The binder, a nanobody, covers a mixed surface on the terminal repeat-encoded protein: a helical face rich in glutamate, a stretch of β-strand, and the loop at the N-terminus.

Target sequence: MDNIKGIIVTTTCANFKEGGILIINKDLTSLPLEEALERIEIGLETNSNIKLPHKDNKGYSIILPSSIVGYDVHIEEEEL

Starting nanobody: QVQLQESGGGLVQPGGSLRLSCAASGFTFEYSRMSWVRQAPGEGREWVSYISSDGDDTYYADSVKGRFTIARDNVKNTLYLLMDSLKSDDTAVYYCARREYRKVGNILRLVSAVWGQGTQVTVSS

Every structure and binding outcome here comes from computation, and none from experiment. Residues are numbered sequentially along each chain, not by an antibody scheme. Substitutions are always in the binder, and each variant is compared with the parent, the best design so far. The first parent is the starting nanobody, which has no reliable placement on the target.

## Histidine at 99

What does Arg99His do in CDR3? It is predicted to weaken binding. Histidine is shorter than arginine and mostly uncharged, but neither design is placed reliably enough for contacts to explain the loss.

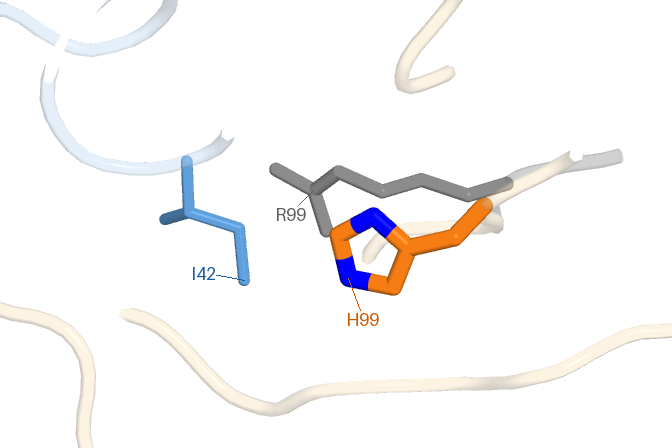
Arg99His near target Ile42, with the parent laid onto the variant's pose, the old side chain gray, the new one orange and the target residue blue. Throughout, dashed lines are the polar contacts of just the one model drawn; the description keeps to bonds found in a majority of the models.

## Tryptophan at 108

How does the bulkier Leu108Trp fare in the same loop? It underperforms in silico, so leucine stays. With both poses uncertain, the cause remains open.

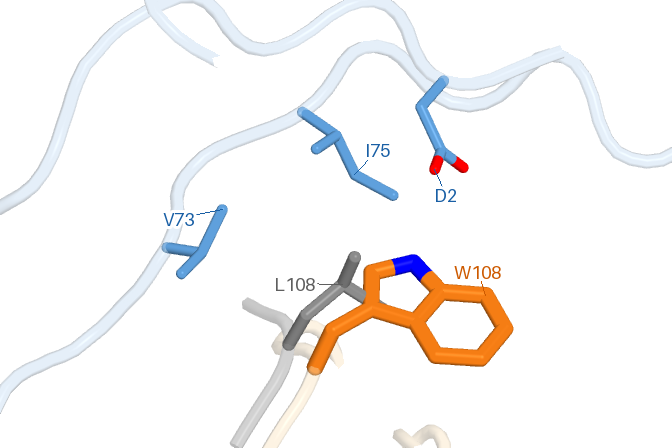
Leu108Trp with target Asp2, Val73 and Ile75.

## Asparagine at 57

Does removing a CDR2 charge through Asp57Asn matter? The modelled interaction is about as strong as before. Asn57 grazes target Met1 to no evident benefit, and the parent stays.

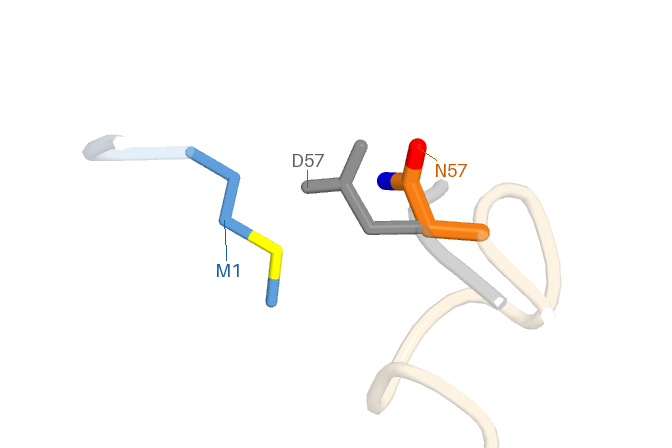
Asp57Asn beside target Met1.

## Aspartate at 55

What about adding a CDR2 charge through Gly55Asp? The modelled interaction gets far stronger, and this variant becomes the parent. The binder now has a defined pose, yet Asp55 only brushes target Met1, too little to explain the gain. Replacing a flexible glycine may restrict the loop to a useful shape.

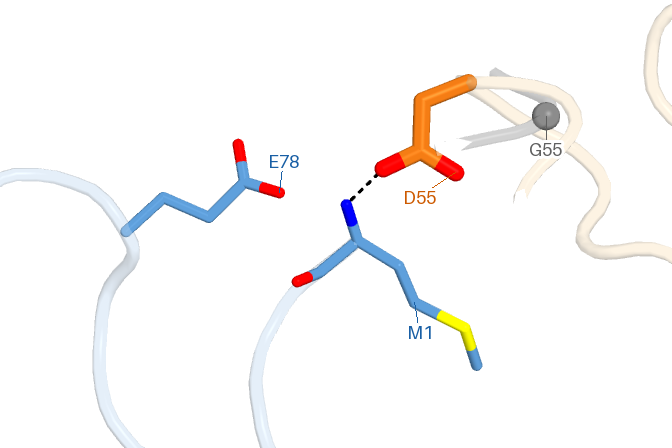
Gly55Asp with target Met1 and Glu78.

## Alanine at 101

What happens when Tyr101Ala trims CDR3? It is predicted to be very harmful. Tyr101 lies against target Glu41 and hydrogen-bonds to it. Alanine has neither ring nor hydroxyl, and the pose becomes uncertain, suggesting that tyrosine anchors the loop to the helix.

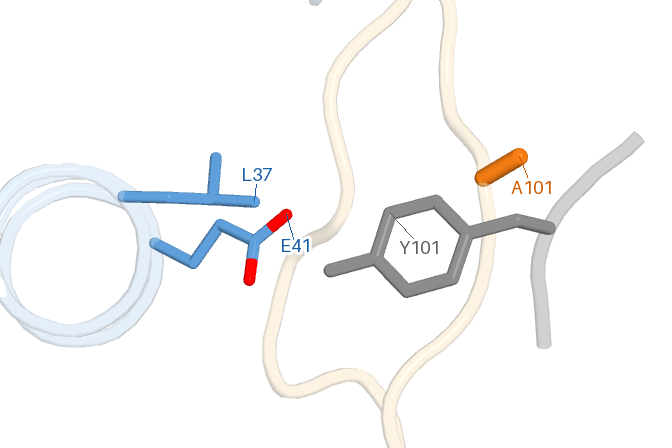
Tyr101Ala laid onto the parent's pose, with target Leu37 and Glu41.

## Phenylalanines with an alanine

How does Tyr59Phe + Tyr101Ala + Leu110Phe compare with the parent? It underperforms heavily in silico, with no dependable pose. In the parent, Tyr59 of CDR2 rests on target Glu34, while Leu110 of CDR3 skims target Glu41, Glu45 and Tyr71. Losing Tyr101 could account for the result alone, so the phenylalanines cannot be judged separately.

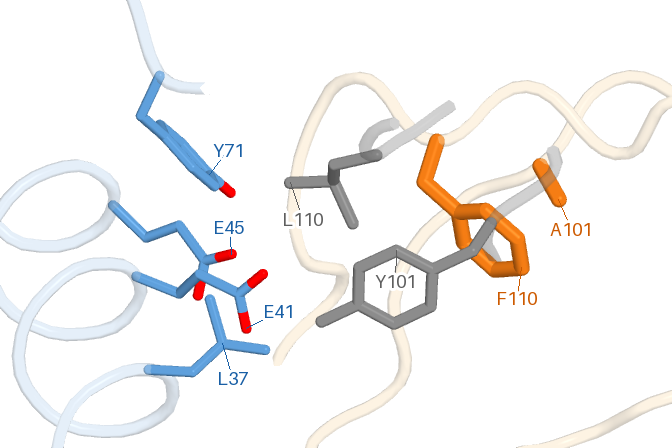
Tyr101Ala + Leu110Phe laid onto the parent's pose, with target Leu37, Glu41, Glu45 and Tyr71.

## Arginines and a histidine

What comes of Ser52Arg + Leu108His + Leu110Arg? Predicted binding is much weaker, and the placement becomes unreliable. The parent's Ser52, in CDR2, and Leu110 touch the target only lightly, but Leu108 sits against target Val73 and Ile75, its backbone hydrogen-bonded to that of Val73. Polar histidine may suit that greasy patch poorly, though either arginine could also be responsible.

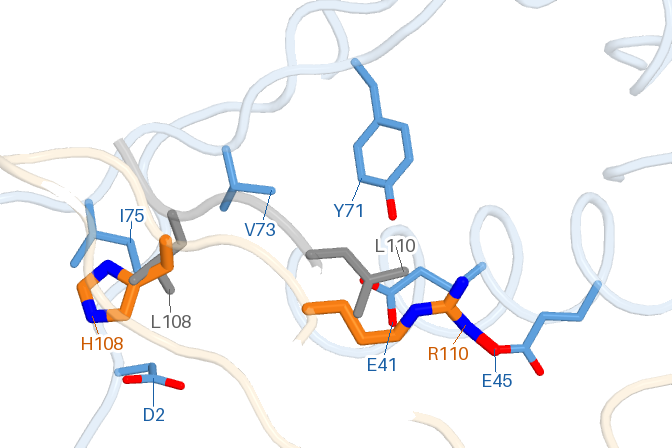
Leu108His + Leu110Arg with target Asp2, Glu41, Glu45, Tyr71, Val73 and Ile75.

## A change in each CDR

Where does Ser35Ile + Asp54Val + Arg109Asn lead? The modelled interaction gets weaker. In CDR1, Ser35 hydrogen-bonds to target Glu38, whereas isoleucine can only lean on it. In CDR3, the salt bridge from Arg109 to target Asp72 dwindles to a faint touch. Position 54 has no lasting contact either way. The lost polar bonds are plausible causes, but neither is isolated.

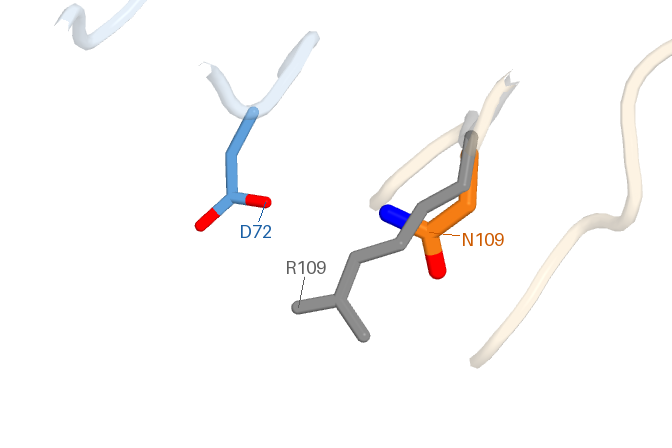
Arg109Asn beside target Asp72.

## Valine at 107

Can a change as small as Ile107Val register? It is predicted to strengthen binding and is carried forward. Either side chain at this CDR3 position lies against target Asp72 and His74, and binder Tyr101 loses its packing against target Glu41, so the contacts do not explain the improvement.

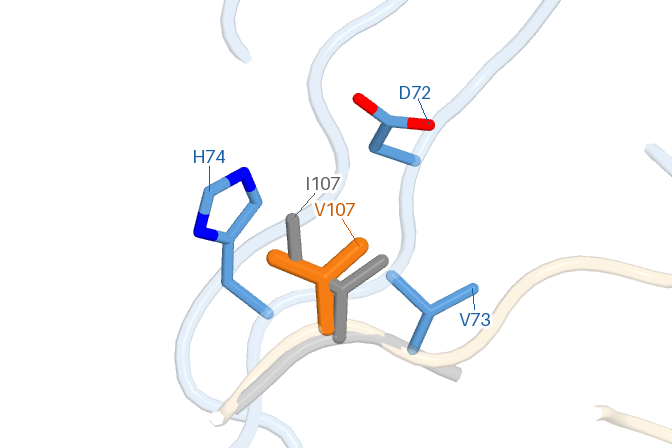
Ile107Val with target Asp72, Val73 and His74.

## Changes in CDR1 and CDR3

What follows from Ser32Thr + Met34Phe + Lys103Arg? The variant outperforms the parent in silico and replaces it. CDR1 positions 32 and 34 make no persistent target contact before or after. Arg103 keeps lysine's contact with target Ile75 and adds a salt bridge to target Glu77, while binder Arg109 gains packing against target Asp72. Arginine's reach and broad charged tip offer a likely explanation, but the credit belongs to the set.

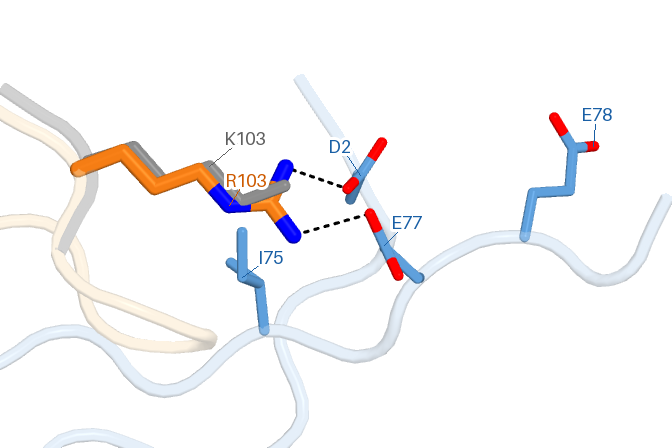
Lys103Arg with target Asp2, Ile75, Glu77 and Glu78.

## Branched side chains

How does the interface take Ser35Ile + Ser52Ile + Leu110Val? The combination is predicted to weaken binding greatly. The isoleucines cannot make the serines' hydrogen bonds, from position 35 to target Glu38 and from position 52 to the backbone of target Met1. Val110 only grazes target Glu41 and Tyr71, where leucine nestles against that tyrosine.

Elsewhere, binder Leu108 gains packing with target Val73, but binder Arg33 loses its salt bridge to target Glu41, and binder Arg109 its packing with target Asp72. The damage may have several sources.

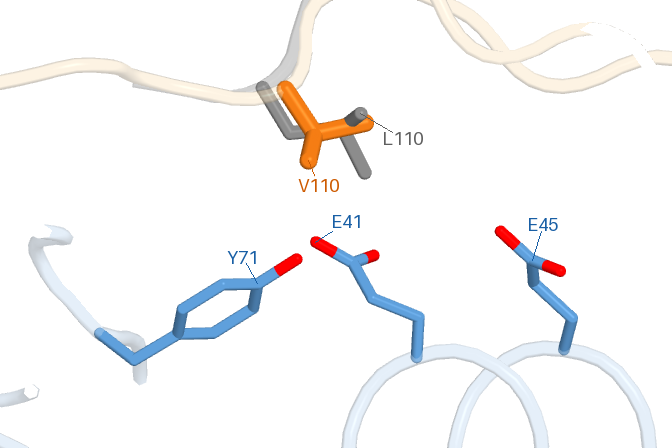
Leu110Val with target Glu41, Glu45 and Tyr71.

## Valine at 31

What does Tyr31Val do in CDR1? It is predicted to be harmless, though no better, so tyrosine stays. Neither residue holds a contact with the target, which probably explains why this ring is dispensable.

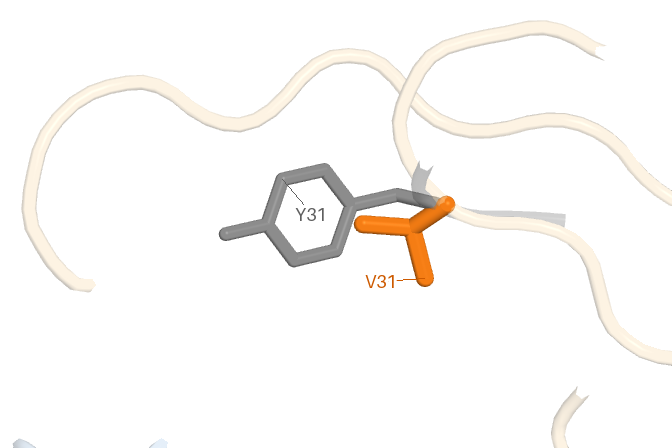
Tyr31Val, with no target residue near enough to draw.

## Proline at 33

And Arg33Pro, a little further along? The modelled interaction gets far weaker, and the pose is no longer trustworthy. Arg33 lies against target Met1 and Leu37 and forms salt bridges with target Glu38 and Glu41. Proline removes that reach and charge, and may also distort the backbone.

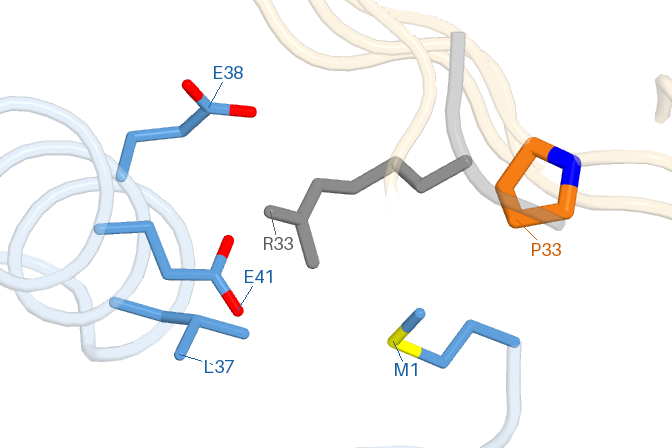
Arg33Pro laid onto the parent's pose, with target Met1, Leu37, Glu38 and Glu41.

## Glycine at 55

What if Asp55Gly restores the original CDR2 residue? It is predicted to be harmful, so aspartate stays. Asp55 sits near the like charge of target Asp2, so glycine, which makes no stable contact, might seem a relief. Yet although binder Tyr59 gains a hydrogen bond to target Glu34, binder Arg33 loses its packing with target Leu37 and its salt bridges to target Glu38 and Glu41. Aspartate seems to act indirectly, perhaps through loop shape.

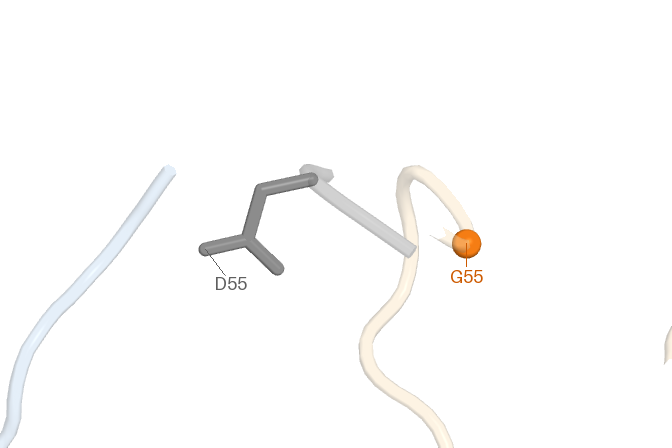
Asp55Gly, with the parent laid onto the variant's pose and no target residue near enough to draw.

## Glutamine at 106

Does lengthening a CDR3 amide through Asn106Gln matter? Predicted binding is essentially unchanged, and the parent stays. Glutamine gives up packing against target Ile75 but keeps the backbone-to-backbone hydrogen bond with it, which may be what counts here.

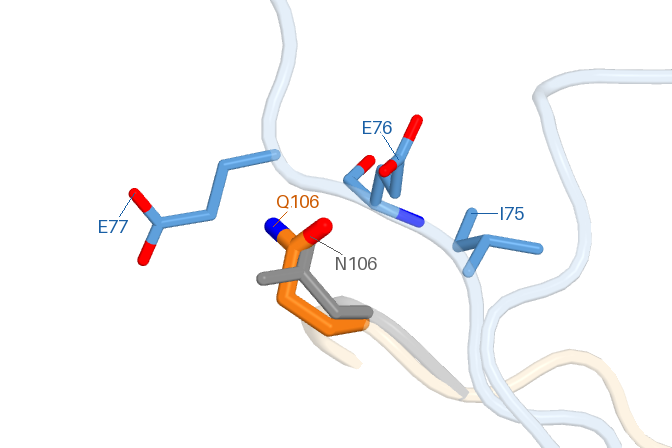
Asn106Gln with target Ile75, Glu76 and Glu77.

## Histidines and a leucine

How does Tyr50His + Ser52Leu + Arg99His fare? It underperforms badly in silico and has no settled pose. In the parent's CDR2, Tyr50 rests on target Glu34 and Glu38, and Ser52 hydrogen-bonds to the backbone of target Met1. Arg99 forms salt bridges with target Glu38, Glu41 and Glu45, which histidine is unlikely to replace. That fits the earlier result for Arg99His alone, though the CDR2 substitutions may contribute.

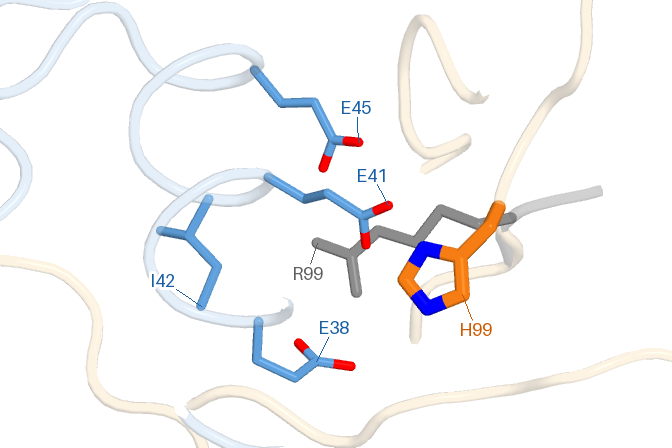
Arg99His laid onto the parent's pose, with target Glu38, Glu41, Ile42 and Glu45.

## What the target wants

The best design carries Ser32Thr + Met34Phe + Gly55Asp + Lys103Arg + Ile107Val. It far outperforms the start in silico, and its interface is confidently predicted.

Final sequence: QVQLQESGGGLVQPGGSLRLSCAASGFTFEYTRFSWVRQAPGEGREWVSYISSDDDDTYYADSVKGRFTIARDNVKNTLYLLMDSLKSDDTAVYYCARREYRRVGNVLRLVSAVWGQGTQVTVSS

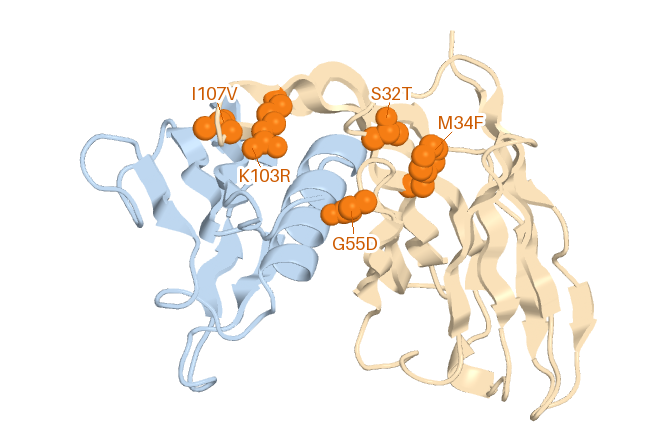
The final complex, with the target pale blue, the binder pale orange and side chains that differ from the start as orange spheres.

Against the target's acidic helix, the predictions favor long positive side chains at binder positions 33 and 99, and tyrosine at 101. Less directly, they support small hydrogen-bonding serines at 35 and 52. Binder framework residues Val37, Trp47 and Trp115 also cover this helix, though their importance is untested.

Along the target's strand, the favored design pairs its backbone through positions 106 and 108, with valine at 107 and leucines at 108 and 110. Its Arg103 and Arg109 meet target Glu77 and Asp72, respectively. In CDR2, the predictions prefer aspartate to glycine at 55, while positions 31 and 106 in the other loops tolerate the substitutions tried.

The predictions argue against proline at 33, histidine at 99, alanine at 101 and tryptophan at 108, and against combinations that replace the interface serines with bulky residues. Positive charge appears useful where it meets a particular carboxylate, but an acidic target does not reward every added arginine.